Student: The target is a DsbA family protein from Myxococcus: MSPRTKRYTRKDLRLEWRPLDWDPEGASRCAECGPRHTLYVDPPARRSDLWRWGLHDGVPSQGGRGWLVTSGFMAEAGTLLQAQGMAEEAVRTLAEGLLAALNGGAR

The starting minibinder is: KDLAKEAIKLLEGGDSKETIKYVKKLDSHIKKFNKEYGKGNKKKAKDHFEDGVYYLRSIADSMGAVPEKNKEEFVKVFYQFADVLKEQRKLLKQ

The predicted pose of the binder on its target:
């Protein structure tokens, strides 16, 4: 059983996603994720055959993507909506793990 | 104006070897697009456009390599590259 059997709908998304300001007609999307971080999804390309997510320390108004915190590829994302849902879940999992560690190792 | 040379100058002094590579790759694909599009090779031009977008994205991912004193000017050059690619996209739609 694939670990990514969930199919996301727009109602599952918690962040406000928008096109990139420097490539508004492209398929990449970004969503501000707190006061200084932005979550990105990028479509497959000639140079990279999977959807990719990236969490960056920076907001779009500062230009570029700021500083890469972490990223990953989403082999089972076949659409933008699925990539966005998987990206939010990845960041949620990261945040929950960090908080658990800080709260005395609750797992 | 040579955007690639300006971008590389602004990257001096940073931990920027990969970002310089991406700038050179982007510049190369911009030039190859112009060559192939001018010949009427629209399909090959489209491939170079797509590679250009990929390398611009790679530069955007590596903005942390830009020395802080040069970051504002580098962002201007970055958006000038983006404008070049926006024009290429318009040409491909004609």
């Amino acid at each position: 059983m694939s670990p990514r059997t969930k199919r996301y709908t727009r109602k599952d998304l918690r962040l406000e996603w928008r096109p990139l300001d420097w490539d508004p007609e492209g398929a990449s999307r970004c969503a501000e994720c707190g006061p200084r971080h932005t979550l990105y999804v990028d479509p497959p390309a000639r140079r990279s055959d999977l959807w990719r997510w990236g969490l960056h320390d920076g907001v779009p108004s500062q230009g570029g993507r700021g500083w890469l915190v972490t990223s990953g590829f989403m082999a089972e994302a076949g659409t933008l909506l699925q990539a966005q849902g998987m990206a939010e879940e990845a960041v949620r999992t990261l945040a929950e793990g960090l908080l658990a560690a800080l709260n005395g190792g609750a797992r | 104006k040579d955007l690639a040379k300006e971008a590389i100058k602004l990257l001096e002094g940073g931990d920027s070897k990969e970002t310089i590579k991406y700038v050179k790759k982007l510049d190369s694909h911009i030039k190859k697009f112009n060559k192939e599009y001018g010949k009427g090779n629209k399909k090959k031009a489209k491939d170079h456009f797509e590679d250009g977008v990929y390398y611009l994205r790679s530069i955007a991912d590596s903005m942390g390599a830009v020395p802080e004193k040069n970051k504002e000017e580098f962002v201007k050059v970055f958006y000038q590259f983006a404008d070049v690619l926006k024009e290429q996209r318009k040409l491909l739609k004609q």

Tutor: All the structures and outcomes here come from computer predictions, with nothing measured in a lab.

Student: What does A to I at position 65 of the binder do?

Tutor: Predicted binding is improved. The alanine, in helix 3, has no lasting contact with the target, whereas isoleucine reaches target W67, and the backbone of binder G64 gains a hydrogen bond to that same residue. The larger nonpolar side chain probably helps by covering the aromatic ring. This mutant becomes the reference.

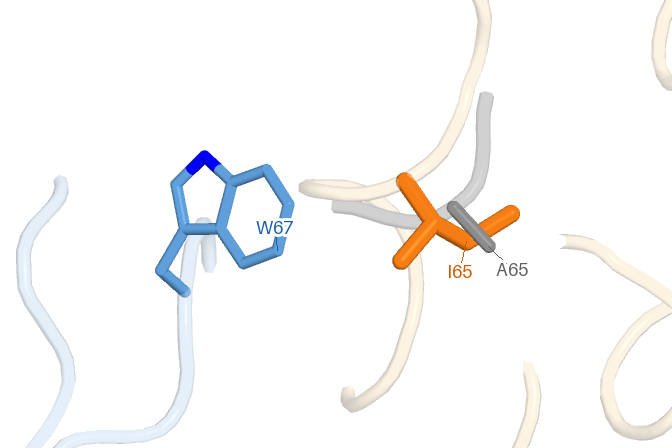
A to I at position 65 beside target W67, with the old side chain gray, the new one orange and target residues blue. Each close-up shows one of several predicted models, with close polar atoms joined by dashes; a bond that most other predictions lack is treated as absent in the text.

Student: How about F to Y at position 49 with A to N at position 60?

Tutor: The calculation strongly disfavors the pair. In the reference, binder F49 makes no regular contact, while A60 lies against target W22 and R65 and shares a backbone hydrogen bond with R65. The mutant cannot be placed reliably, so there are no new contacts to explain the result.

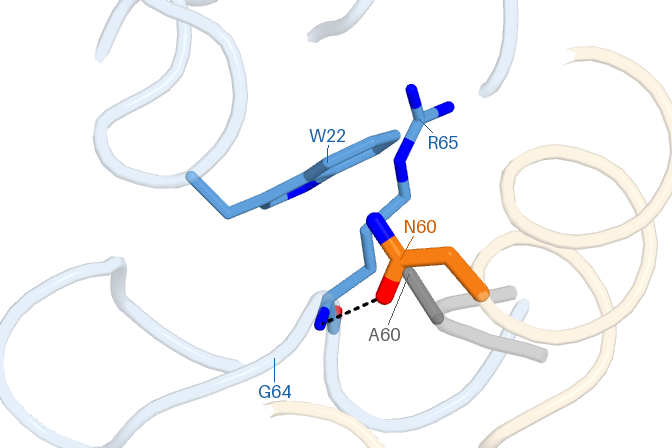
A to N at position 60, with target W22, G64 and R65.

Student: And D to E at position 51 with Y to H at position 79?

Tutor: Predicted binding is greatly reduced. Binder D51 forms salt bridges with target R46 and R47, and Y79, in helix 4, rests on target D21 and W22 and hydrogen-bonds to D21. A longer acid or a smaller ring might upset these, but the mutant's placement is too uncertain to tell.

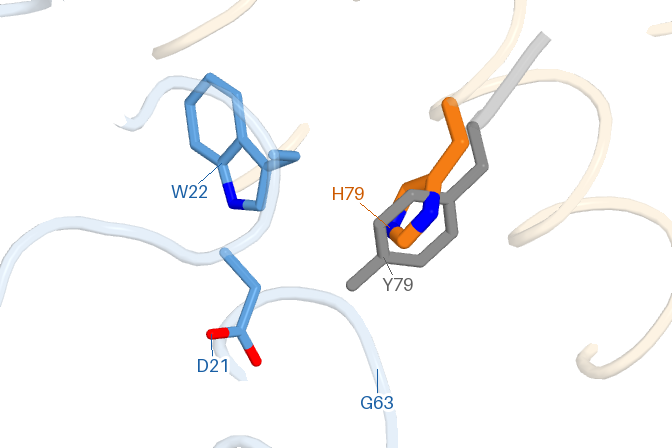
Y to H at position 79, with target D21, W22 and G63.

Student: What about Y to D at position 55 with Y to K at position 79?

Tutor: This mutant is disfavored by the calculation. Binder Y55 touches and hydrogen-bonds to target R47, as Y79 does with D21. Neither replacement keeps a steady contact, although each is opposite in charge to the old partner. Complementary charge apparently cannot stand in for these rings, at least with both gone.

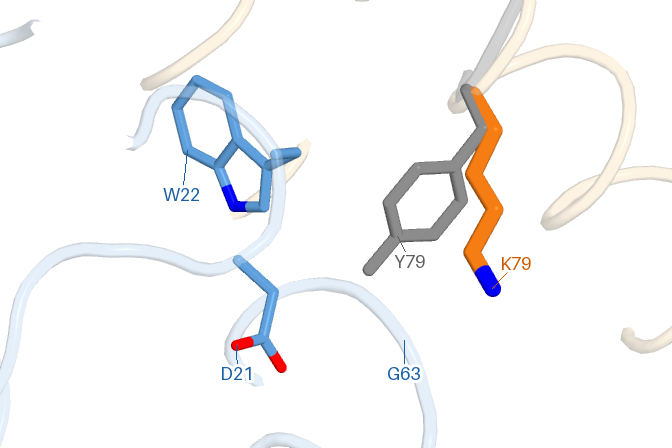
Y to K at position 79, near target D21, W22 and G63.

Student: What happens with A to N at position 60 and D to H at position 61?

Tutor: Predicted binding is improved, and both changes enter the reference. Binder D61 has salt bridges with target R52 and R65 and touches H56. Histidine gives up those bridges, sits against target Y40 and H56, and hydrogen-bonds to D42 and H56, a plausible fit for a ring that is both aromatic and polar. N60 stays on target W22 but loses R65. The binder also shifts, bringing its Y54 onto target A45 and breaking its R57 salt bridge to D42, so the gain belongs to the pair.

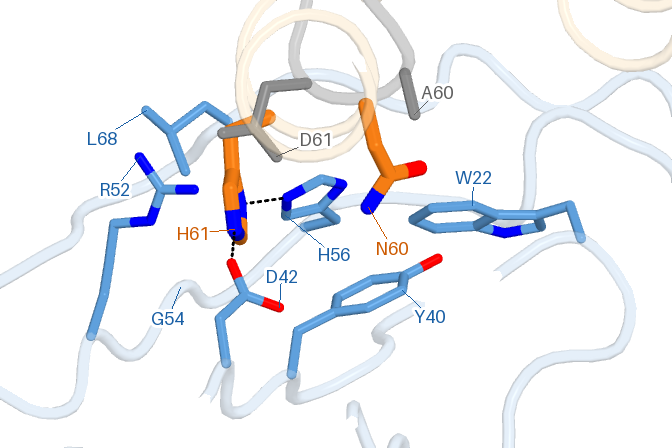
D to H at position 61 and A to N at position 60, with target W22, Y40, D42, R52 and H56.

Student: How does Y to G at position 54 fare with R to S at position 89?

Tutor: It is heavily disfavored by the calculation, with no trustworthy arrangement of the complex. In the reference, binder Y54 leans on target A45 and R47, and R89 on target E25. Both long side chains disappear, and glycine tends to loosen a helix, but these possible causes cannot be separated.

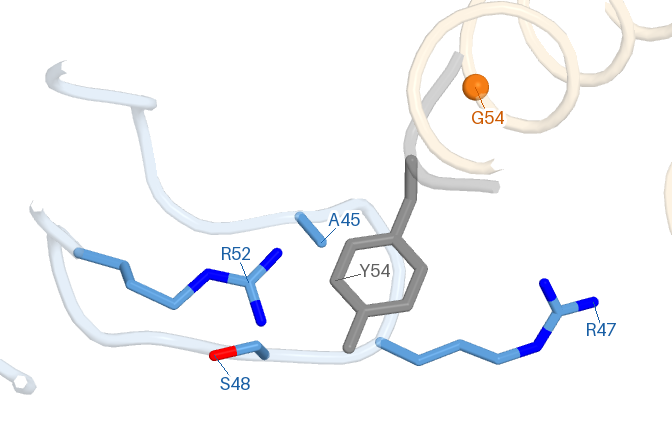
Y to G at position 54, with target A45, R47 and R52.

Student: And E to F at position 50 with G to A at position 64?

Tutor: Predicted binding is sharply reduced. Binder E50 touches target R46, though it sits near the like charge of E25; phenylalanine holds on to nothing. Binder G64 has a backbone hydrogen bond to target G66, which alanine trades for contact with W67. Binder N60 also leaves W22, and D51 loses some contact with R47. That backbone bond may need glycine's flexibility, but either change could be responsible.

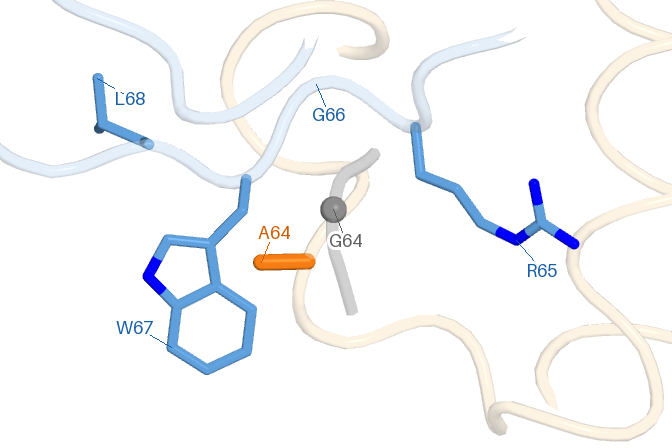
G to A at position 64, with target R65, G66 and W67.

Student: What of H to Q at position 61 with K to S at position 71?

Tutor: The calculation disfavors it. Glutamine keeps the histidine's hydrogen bond to target D42 but loses Y40 and H56. Binder K71, in helix 4, lies along target R65 and hydrogen-bonds to its backbone, which serine seems too short to do. Both positions give up contacts.

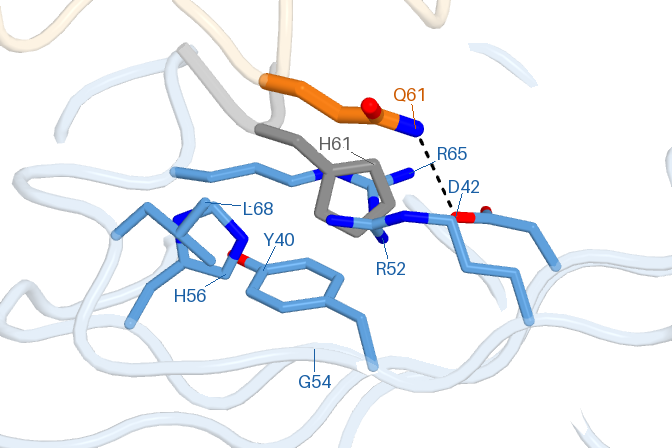
H to Q at position 61, with target Y40, D42, H56 and R65.

Student: How about K to H at position 1 with N to A at position 60?

Tutor: Predicted binding is reduced. Position 1, in a loop, makes no persistent contact either way. Binder N60 rests on target W22, whereas alanine only grazes H56 and G66, and binder H61 loses Y40. Position 60 is the likelier cause, perhaps because asparagine helps seat the neighboring histidine.

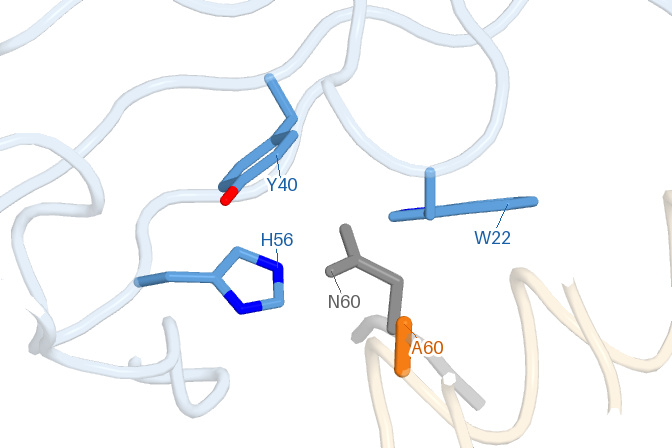
N to A at position 60, with target W22, Y40 and H56.

Student: What does H to Q at position 61 do alone?

Tutor: It too is disfavored by the calculation. Glutamine hydrogen-bonds to target D42 and R52 and touches R65, but again loses Y40 and H56. The binder moves: its N60 gains hydrogen bonds to target W22 and R65, while its A82 leaves W22 and its K86 leaves P24. The new polar contacts apparently do not make up for the histidine's fit.

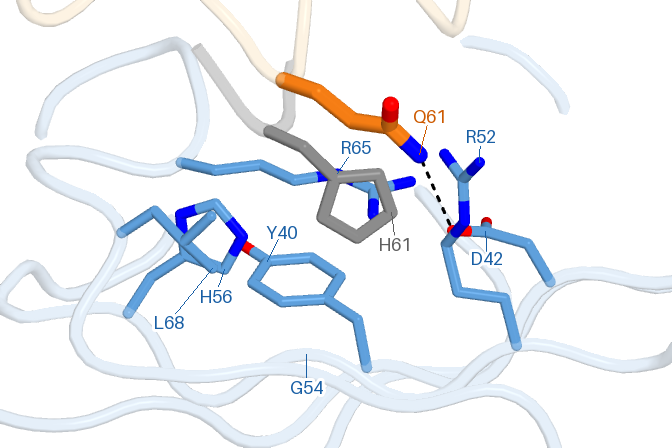
H to Q at position 61, among target Y40, D42, R52, H56 and R65.

Student: And R to Q at position 57?

Tutor: This change leaves predicted binding reduced. Binder R57 stretches across target W22, D42 and P43, forms salt bridges with D23 and E25, and hydrogen-bonds to S28. Glutamine retains only S28 and D42. This acidic patch seems to want arginine's reach and positive charge.

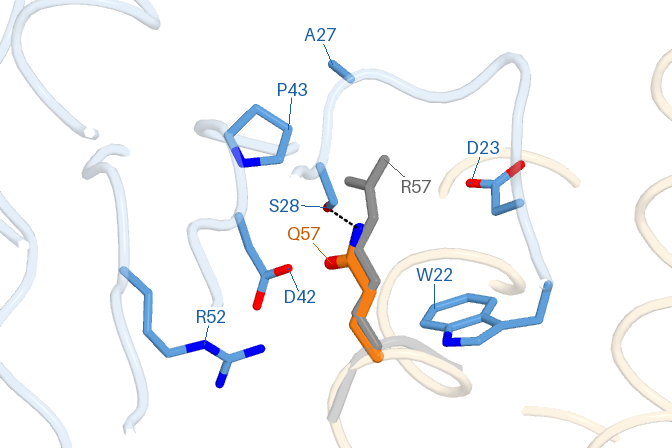
R to Q at position 57, with target W22, D23, S28, D42 and P43.

Student: What about D to Q at position 51 with Y to E at position 55?

Tutor: The pair is strongly disfavored by the calculation. Binder D51 pairs with target R46 and R47, but neutral glutamine merely brushes R47. Y55 has only a faint contact with R47, and glutamate has none that lasts. Binder D47 and Y54 also lose contact with the target's arginines. The missing charge at position 51 is a reasonable suspect, though it is not isolated.

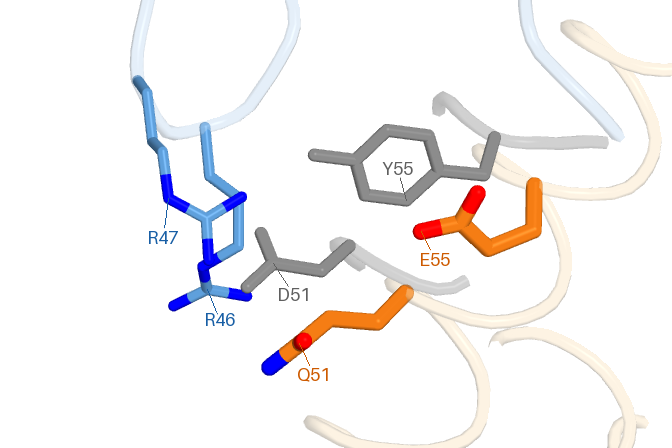
D to Q at position 51 and Y to E at position 55, with target R46 and R47.

Student: What comes of F to Y at position 49 with Y to A at position 54?

Tutor: The calculation favors this mutant, which becomes the reference. Binder F49 by now lies against target P24 and E25; tyrosine keeps both, and its hydroxyl can supply the new hydrogen bond to E25. At position 54, alanine keeps target A45 and lets go of R47. Binder D51 also loses R47, while R89 gains a salt bridge to E25. Contacts around E25 may be worth more than those at R47. Y49 and N60, disfavored together earlier, now coexist, so the surrounding sequence matters.

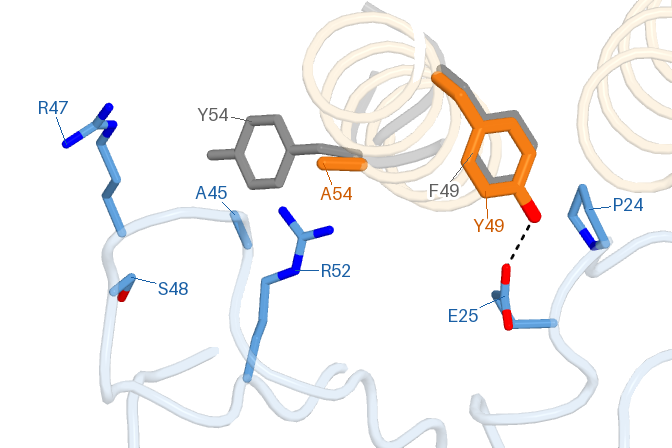
Y to A at position 54 and F to Y at position 49, with target P24, E25, A45 and R47.

Student: How about L to F at position 56 with R to K at position 89?

Tutor: Predicted binding is greatly reduced. Phenylalanine touches target W22 and P24 just as leucine does, but lysine loses arginine's salt bridge and only skims P24 and E25. Binder Y49 leaves P24, R57 leaves W22, and Y79 loses its hydrogen bond to D21. The bulkier ring may crowd this patch, or lysine may reach E25 poorly.

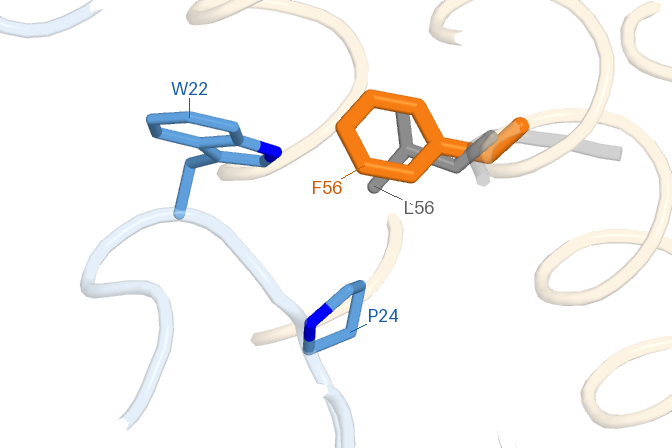
L to F at position 56, with target W22 and P24.

Student: And D to L at position 51 with Y to R at position 79?

Tutor: The calculation disfavors this by a wide margin. Leucine touches target R46 without aspartate's salt bridge, although binder E50 picks one up. Binder Y79 rests on target D21 and W22 and hydrogen-bonds to D21 and R65. Arginine forms a salt bridge with D21, but loses W22 and brings positive charge close to R65, which plausibly offsets the bridge.

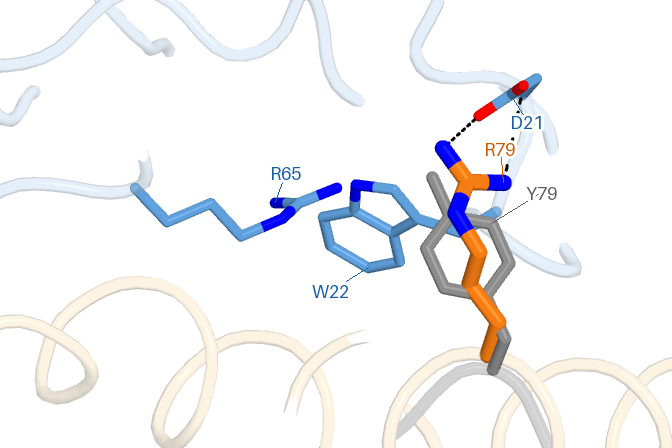
Y to R at position 79, with target D21, W22 and R65.

Student: What happens with F to Y at position 78 and A to K at position 82?

Tutor: Predicted binding is severely reduced, and no dependable complex emerges. Binder F78 and A82 both press against target W22 from helix 4. A hydroxyl or a long charged side chain may not fit that nonpolar contact, though this is only an inference.

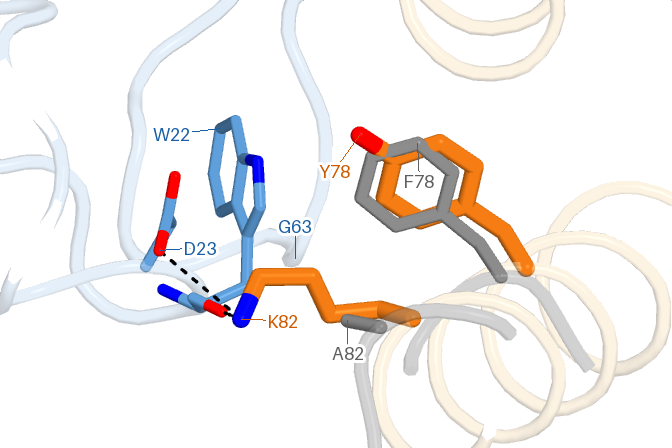
A to K at position 82 and F to Y at position 78, with target W22, D23 and G63.

Student: What about Y to R at position 49 with R to Y at position 57?

Tutor: This swap is strongly disfavored by the calculation. Arginine at position 49 makes a salt bridge with target E25 but loses the tyrosine's contact with P24. Tyrosine at position 57 keeps target W22 and P43, but replaces the D23 salt bridge with a hydrogen bond and loses D42 and S28. Like the glutamine result, this suggests that position 57 needs its charge.

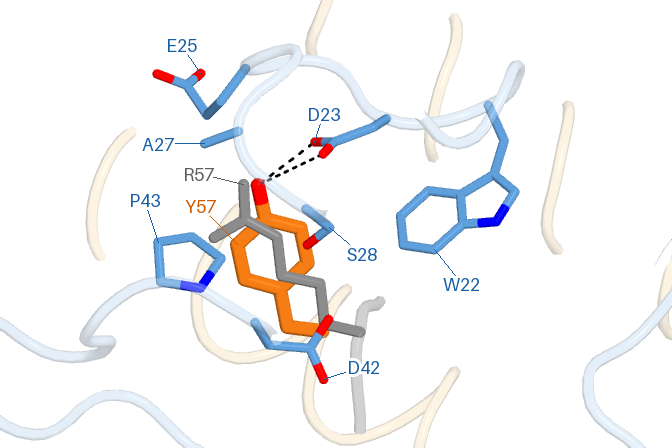
R to Y at position 57, with target W22, D23, S28, D42 and P43.

Student: And K to Y at position 86?

Tutor: Predicted binding is much reduced. Binder K86 lies along target W22 and P24 and hydrogen-bonds to the backbone of D21, whereas tyrosine only grazes E25. The binder shifts, and its Y49 loses both P24 and E25. A slender, flexible side chain probably suits this spot better than a rigid ring.

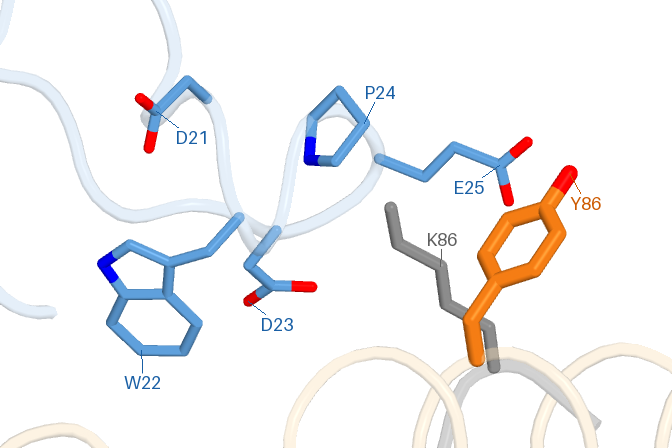
K to Y at position 86, with target D21, W22, P24 and E25.

Student: Which design is best overall?

Tutor: The reference carrying Y49, A54, N60, H61 and I65. Its predicted binding is greatly improved over the start, and its interface is modelled with confidence: KDLAKEAIKLLEGGDSKETIKYVKKLDSHIKKFNKEYGKGNKKKAKDHYEDGVAYLRSINHSMGIVPEKNKEEFVKVFYQFADVLKEQRKLLKQ

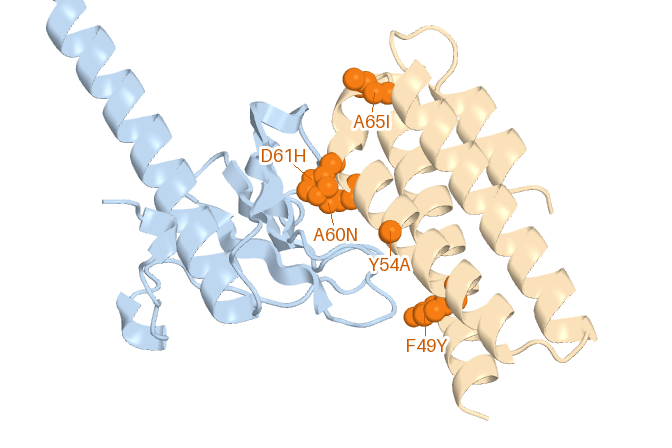
The whole final complex, with the target pale blue, the binder pale orange and side chains that differ from the start as orange spheres.

Student: So what does this target want from a binder?

Tutor: The predictions favor close cover of the target's W22–P24 loop by binder L56, N60, F78, Y79, A82 and K86. Single changes give the clearest preferences: a larger nonpolar isoleucine at position 65 against target W67, arginine at 57 beside D23, histidine's polar ring at 61 among Y40, D42 and H56, and flexible lysine at 86.

With less certainty, since the changes came in pairs, they favor binder Y49 and R89 facing target E25, an aspartate at 51 facing R46, a small alanine at 54, glycine at 64, and a tyrosine at 79 that both covers W22 and hydrogen-bonds to D21. They argue against adding bulk around target W22, removing the charge at binder position 51 or 57, and trading a well-seated ring for a possible salt bridge.